The starting design is a nanobody that sits side-on against its target, the molybdopterin synthase sulfur carrier subunit of a Thermoprotei archaeon, using its framework as well as its CDR loops.

Target sequence: MKVKVLLASVFREAAGRKELEEEVPEGFKLADLLHELASRFQGAFNKVLTPSGEVNEDVLLFLNGMSLKKADLELKEGDLIMITSEVVGSR

Starting nanobody: QVQLQESGGGLVQAGGSLRLSCVASGRMDDLDFLVWFRQAPGKERKFVAAIVGIFKFYAESVKGRFTISRDNAKNTVHLQMNSLKPEDTAVYYCHSEDSDRDEDYWGKGTQVTVSS

Here is the predicted structure of the unmutated complex.
């Protein structure tokens, strides 16, 4: 199934682009996708989730326009994820 | 070259409303990905709201009070700010990216001051 990820702030910088189309297995969770993105791009993606699996307080994570504090949701075909920082960091 | 111009800021009493506009000019005719940030004195710029295509995203602190929209007037995005609070006092910036050139576009900002 396919999902779209919109990236802003430091996440766009880490990935080198503002959007991704990801093909993921059925039953894949948002947390699984976030771990895969962290493995791929590193940088800011390593800090999206806390060790307890909650969304870090500096991160804004949206699924279909709804802000999330946890990422243990199953993804669906055509889901839209947006990841950005609540604060614009220095360069 | 894309240029962003914010307008609509000002002084308003708590509970009041303001409507911000961000107009793009130059070669970019499409504001498909626009983000509003704000910066309070002595603080970092913080996310306020984003519009990406038909999807709208809001910081928790403004959800239900602020509405981002794209006008039929081309190259304009609005931020309607209702039920304003003193903590909304900041310089508001619109920001857009050109995906083809990996460039950041920022306006000069518009001051919003909410008095109690």

Numbering runs sequentially along each chain, not by an antibody scheme, and residues are the nanobody's unless marked as the target's. Framework F47 and CDR2 residues V52, F55 and F57 cover a hydrophobic strand surface that includes target L6, L60, F62, L80 and M82. The backbones of R45 and F47 hydrogen bond to target V88 and E86. In CDR1, F33 rests on target A8, while E97 and D104 in CDR3 form salt bridges with target R12.

All structures and outcomes here are computed predictions, not measurements. Each step makes substitutions in the parent sequence, the best design so far.

## Step 1: E97I

Q: What happens when E97I puts a hydrophobic side chain in CDR3?

A: Predicted affinity is lower. Isoleucine still lies against target R12 but cannot form the salt bridge, and a new backbone hydrogen bond from R101 to that arginine apparently does not compensate. E97 stays.

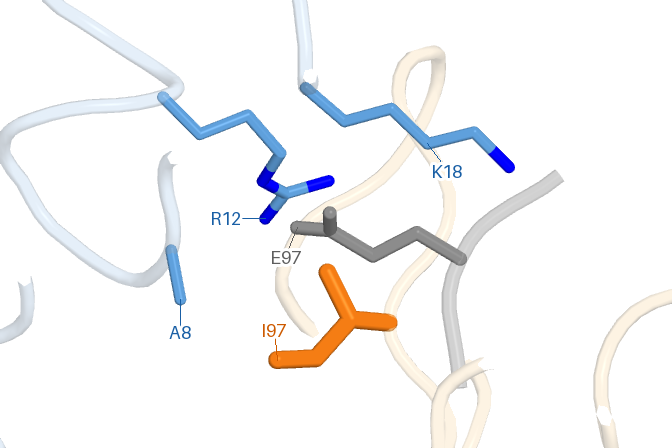
E97I, with the old side chain in gray, the new one in orange, and target A8, R12 and K18 in blue. Throughout, dashed lines are the polar contacts of just the one model drawn; the discussion ignores those that don't recur across predictions.

## Step 2: S99D

Q: How does an extra CDR3 acid, S99D, fare?

A: It is favored by the calculation and enters the parent sequence. Serine leaned on target K18, whereas aspartate only grazes target R12. The benefit may be indirect: neighboring D98 gains a salt bridge with target K18, although E97 loses its packing against target R12.

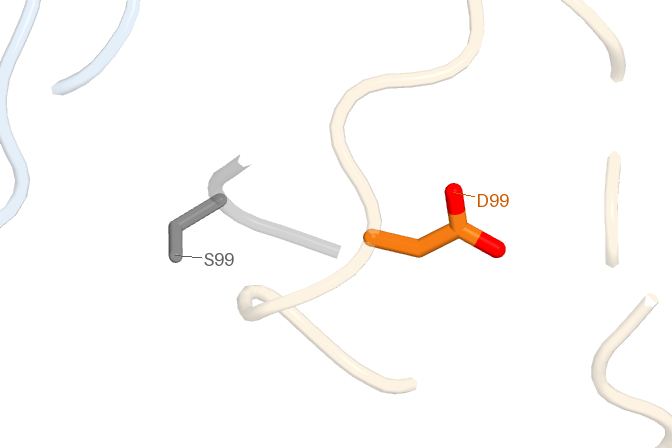
S99D, with the old binder laid onto the new pose and no target residue near enough to draw.

## Step 3: F55Y and D100S

Q: What about F55Y in CDR2 together with D100S in CDR3?

A: The pair is predicted to bind better, and both are kept. Tyrosine meets target L80 as phenylalanine did, and position 100 has no lasting contact either way. Elsewhere, F33 gains contact with target L7 and K18. Neither substitution can be credited alone.

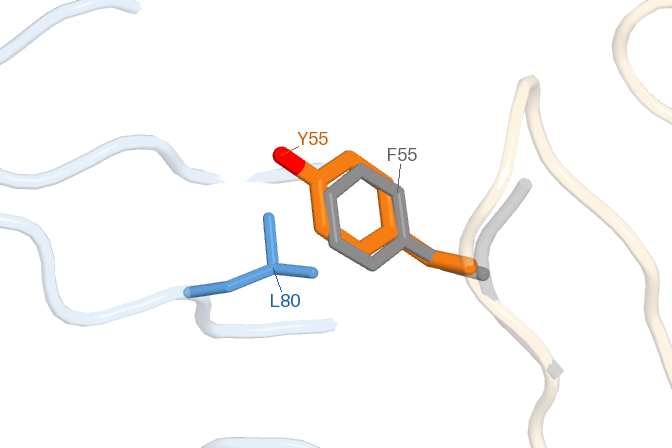
F55Y beside target L80.

## Step 4: F57Q

Q: Can a polar amide replace a CDR2 ring, as in F57Q?

A: This variant is expected to be a far weaker binder and is dropped. F57 covered target L6, F62, G65 and M82, and with glutamine the nanobody cannot be placed reliably. The ring probably anchors it on this hydrophobic patch.

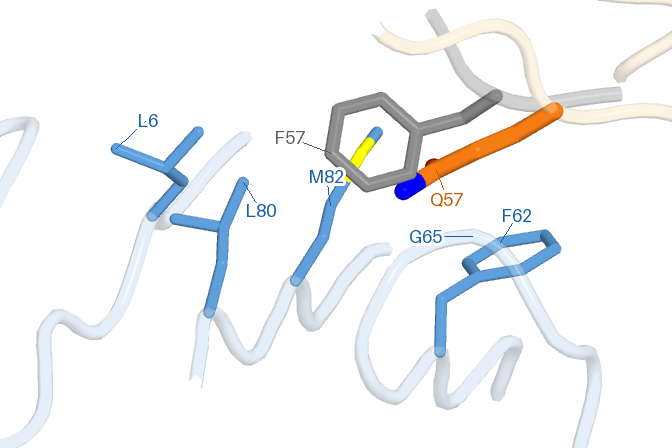
F57Q with target L6, F62, G65, L80 and M82.

## Step 5: F33H and D99N

Q: What follows from combining F33H in CDR1 with D99N in CDR3?

A: Predicted affinity is much lower, so neither is kept. F33 reached target L7, A8 and K18, but the smaller, more polar histidine retains only the alanine. N99 brushes target R12 and K18, where D99 had no stable partner, and F47 loses target M82. Either substitution could be responsible.

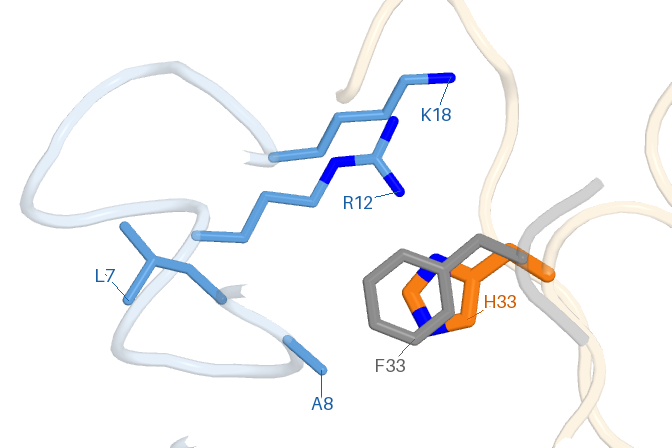
F33H with target L7, A8, R12 and K18.

## Step 6: A50L

Q: What does added bulk in CDR2 do, with A50L?

A: The design is inferior by the score, and alanine stays. Leucine turns a marginal contact with target M82 into a close one, but F47 loses its packing against target M82, T84 and E86. The larger side chain may crowd that ring out of place.

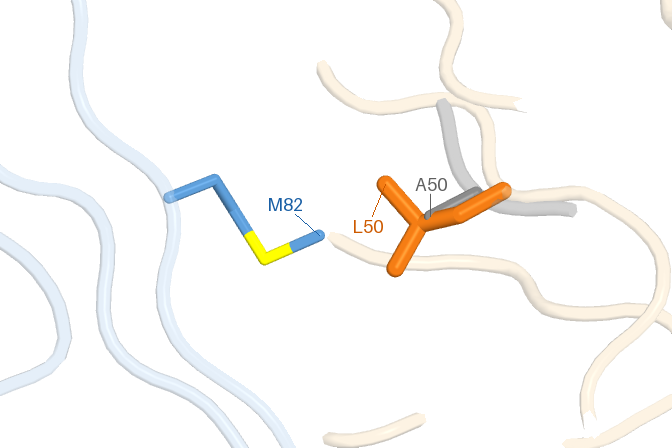
A50L next to target M82.

## Step 7: F33I

Q: Can a branched hydrophobe stand in for the CDR1 ring through F33I?

A: The calculation disfavors it, so F33 remains. Isoleucine only skims target L7 and A8 and no longer reaches target K18, while F47 loses target M82. D99 gains a salt bridge with target K18, but the broad ring seems to be worth more.

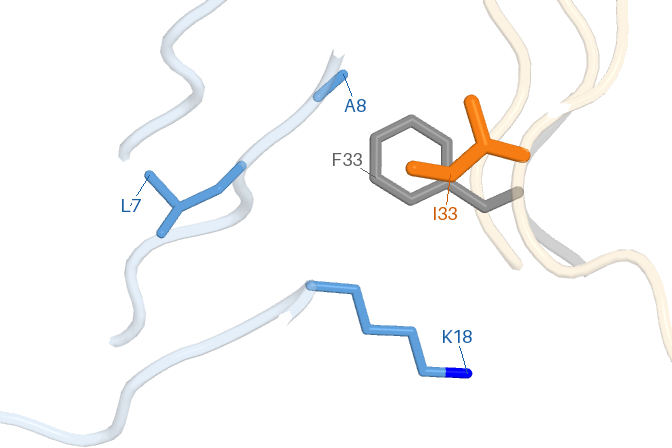
F33I with target L7, A8 and K18.

## Step 8: V52T and Y55V

Q: How does CDR2 respond to V52T plus Y55V?

A: The variant is predicted to bind far worse and is discarded. Positions 52 and 55 still meet target L6 and L80, respectively. F33 trades target L7 and K18 for target M82, and F47 loses target T84. Added polarity at 52 or lost bulk at 55 may matter, but the contacts do not explain so large a drop.

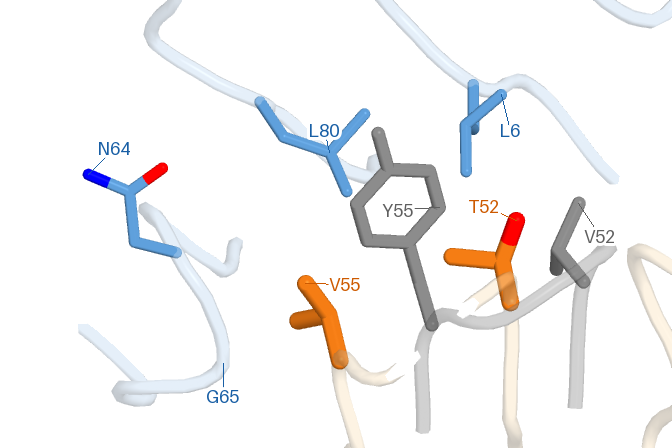
Y55V and V52T with target L6, N64, G65 and L80.

## Step 9: V52Y

Q: What if position 52 becomes aromatic, with V52Y?

A: Predicted affinity is higher, and Y52 joins the parent sequence. Tyrosine preserves valine's contact with target L6 and adds a hydrogen bond to target E19. A ring with a polar tip plausibly suits this border between hydrophobic and charged surface. F33 also shifts from target L7 to target M82.

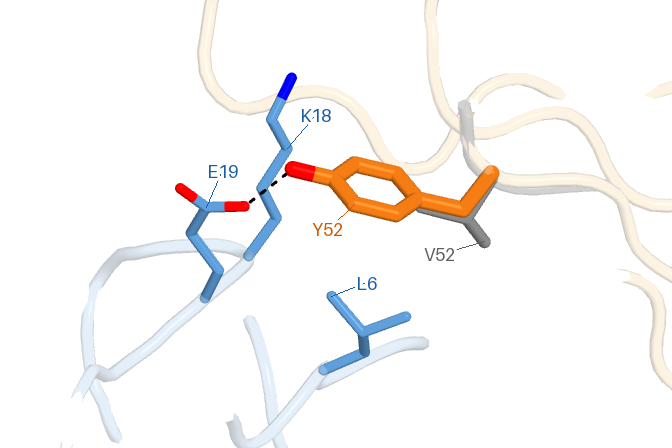
V52Y with target L6, K18 and E19.

## Step 10: F33I and Y55N

Q: With Y52 in place, how does F33I do alongside Y55N?

A: The result is expected to be a weaker binder, and both are set aside. F33 sat against target L6, A8 and M82, while isoleucine makes only glancing contact with the last two. N55 still meets target L80. The salt bridge from D98 to target K18 disappears, as does some framework packing. This echoes step 7, though Y55N may contribute.

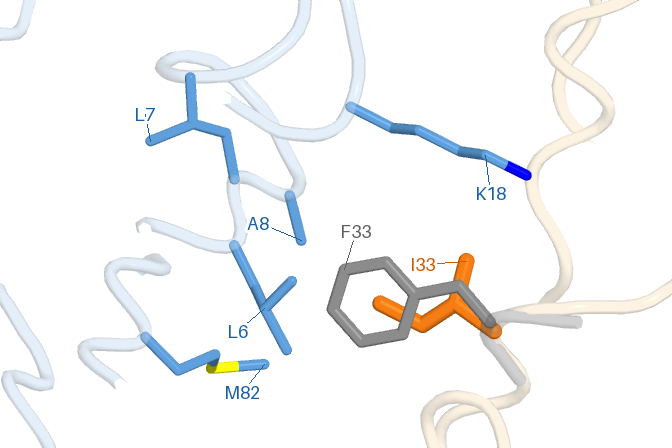
F33I with target L6, L7, A8, K18 and M82.

## Step 11: K56T and D98G

Q: What comes of K56T in CDR2 with D98G in CDR3?

A: This combination is superior by the score and becomes the parent sequence. Position 56 stays at the fringe of target G65. G98 gives up the salt bridge with target K18 and makes a backbone hydrogen bond to target R12. CDR1 takes over that lysine, through a backbone hydrogen bond from D29 and a salt bridge from D30, although D32 ends up near the similarly charged target E19. Glycine's flexibility may allow the rearrangement, but its effect cannot be separated from K56T.

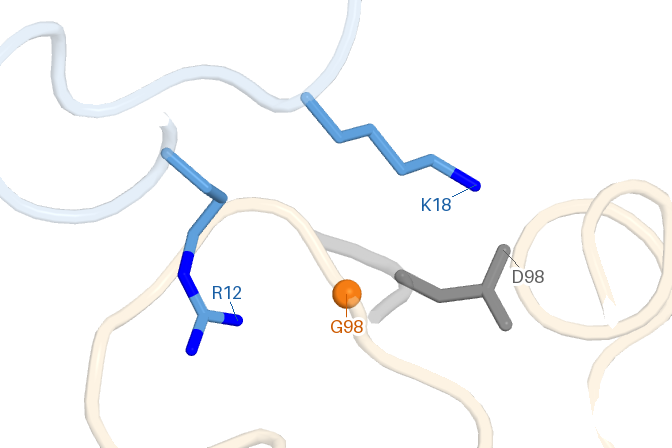
D98G with target R12 and K18.

## Step 12: F33Y and F57I

Q: What is the effect of pairing F33Y with F57I?

A: The pair is strongly disfavored by the calculation and is not kept. I57 holds target F62 and M82 but loses target G65, while Y33 keeps target L6 and swaps target M82 for A8. D29 and D30 release target K18, and F47 loses target F62. Given step 4, the missing ring at 57 is a reasonable suspect.

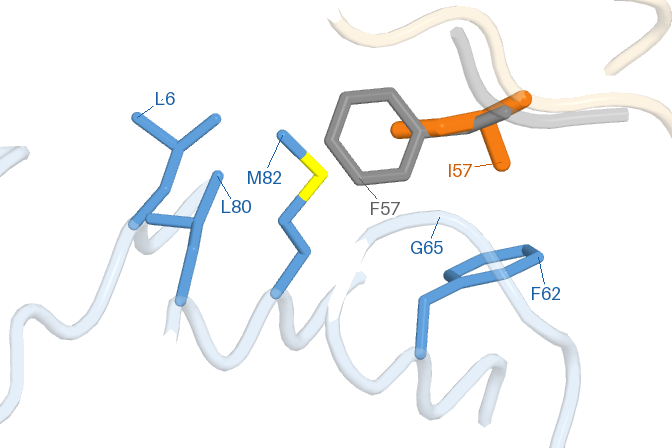
F57I with target L6, F62, G65, L80 and M82.

## Step 13: F33M and Y52R

Q: How do the long, flexible side chains of F33M and Y52R compare with rings?

A: Predicted affinity is far lower, so the rings stay. R52 retains target L6 and forms a salt bridge with target E19, but lacks tyrosine's hydrogen bond to target K4 and its contact with target L80. M33 keeps target M82 and loses target L6. D29 and D30 again let go of target K18. The new charge pair seemingly cannot offset these combined losses.

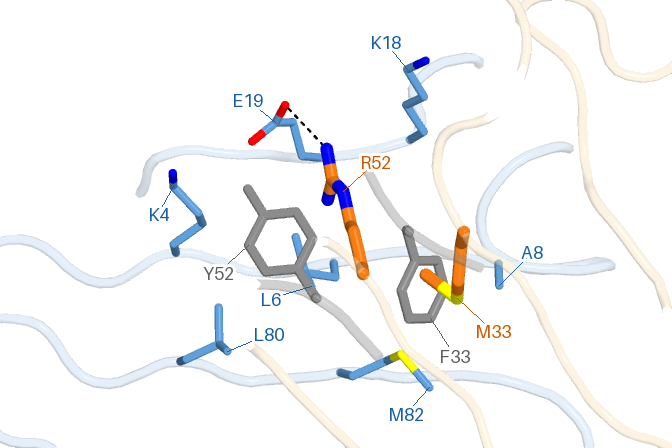
Y52R and F33M with target K4, L6, A8, K18, E19, L80 and M82.

## Step 14: R101P

Q: What does a proline in CDR3, R101P, change?

A: Predicted affinity is about level, and the parent sequence stands. Arginine lay against target E13 and formed a salt bridge with it, whereas proline just brushes target R12. That bridge may contribute little, or a stiffer loop may offset its loss.

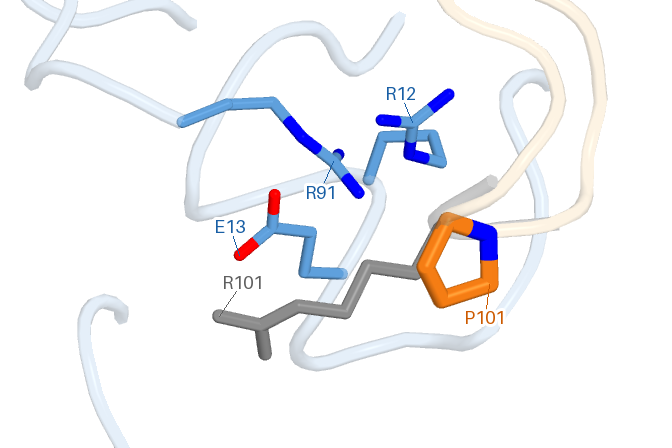
R101P with target R12, E13 and R91.

## Step 15: D30Y and F33Y

Q: How does CDR1 take D30Y and F33Y together?

A: The variant is predicted to bind about as well, and is not adopted. Y30 loses the salt bridge with target K18 and finds no lasting partner, and some contacts with target R12 also go. Y33 adds target A8 to target L6 and M82. Gains and losses may cancel, but tyrosine looks tolerable at 33, pointing further toward F57I in step 12.

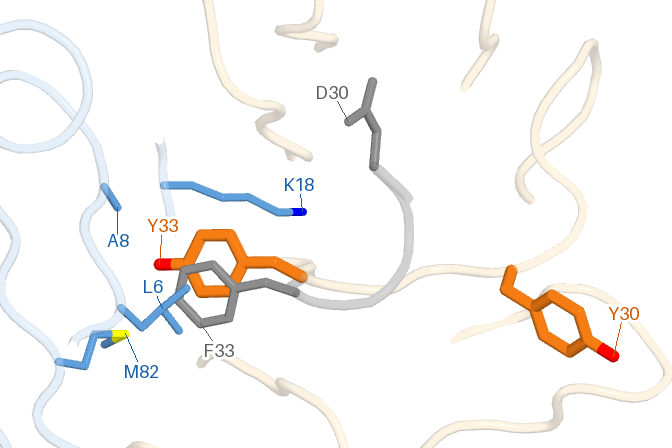
F33Y and D30Y with target L6, A8, K18 and M82.

## Step 16: E97Y and D104Y

Q: Can tyrosines replace the CDR3 acids, through E97Y and D104Y?

A: The design is far inferior by the score, and the acids stay. Y97 preserves the contacts with target A8 and R12 and the hydrogen bond to the backbone of target S9. Y104 hydrogen bonds to target R12 and touches target R91. Both salt bridges with target R12 are gone, however, and D30 and D99 lose their bonds to target K18. As in step 1, the arginine appears to prefer a negative partner.

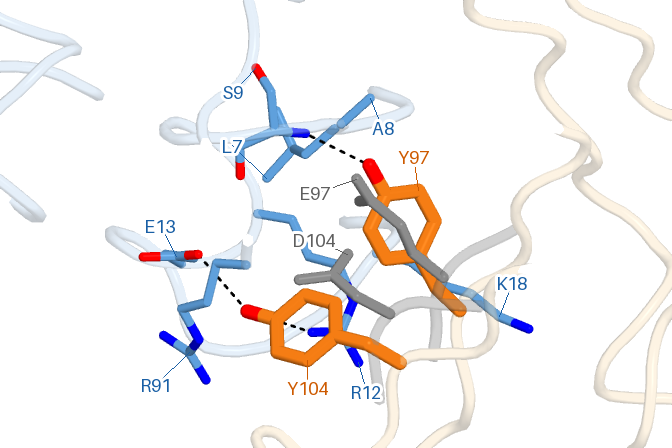
E97Y and D104Y with target L7, A8, S9, R12, E13, K18 and R91.

## What this target wants

The best design comes from step 11 and is predicted to bind far better than the start, with a confidently modelled interface. It carries V52Y, F55Y, K56T, D98G, S99D and D100S.

Final nanobody: QVQLQESGGGLVQAGGSLRLSCVASGRMDDLDFLVWFRQAPGKERKFVAAIYGIYTFYAESVKGRFTISRDNAKNTVHLQMNSLKPEDTAVYYCHSEGDSRDEDYWGKGTQVTVSS

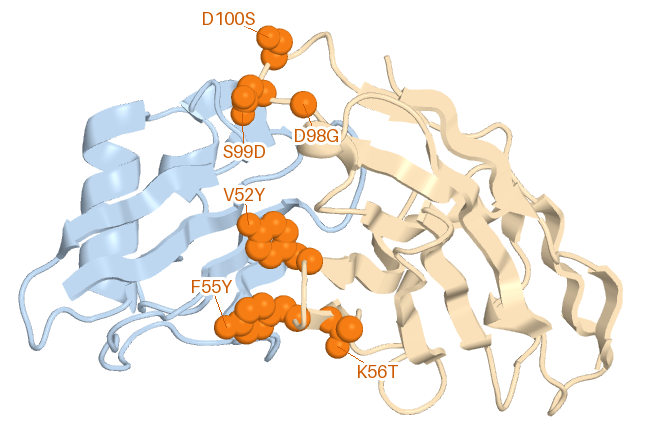
The final complex, with the target in pale blue, the binder in pale orange and side chains that differ from the start as orange spheres.

The predictions favor aromatic rings over the target's hydrophobic strands. F57 covers target F62 and M82, F33 meets target L6 and M82, and Y52 lies on target L6 and L80 while hydrogen bonding to target K4 and E19. Y55 adds a ring beside target L80, though its evidence comes only from paired substitutions. Framework F47 and the backbone bonds to target E86 and V88 complete this face, with a small residue at 50 apparently leaving them room.

Around the target's positive charges, the predictions favor acids and backbone hydrogen bonds. E97 and D104 pair with target R12, supported by the backbone of a CDR3 containing G98, while D30 and D32 pair with target K18. Position 101 looks more forgiving.

The calculations argue against removing the rings at 33 or 57, enlarging position 50 to leucine, and neutralizing the acids around target R12. A new contact is no guarantee of higher predicted affinity when it comes at the cost of existing packing.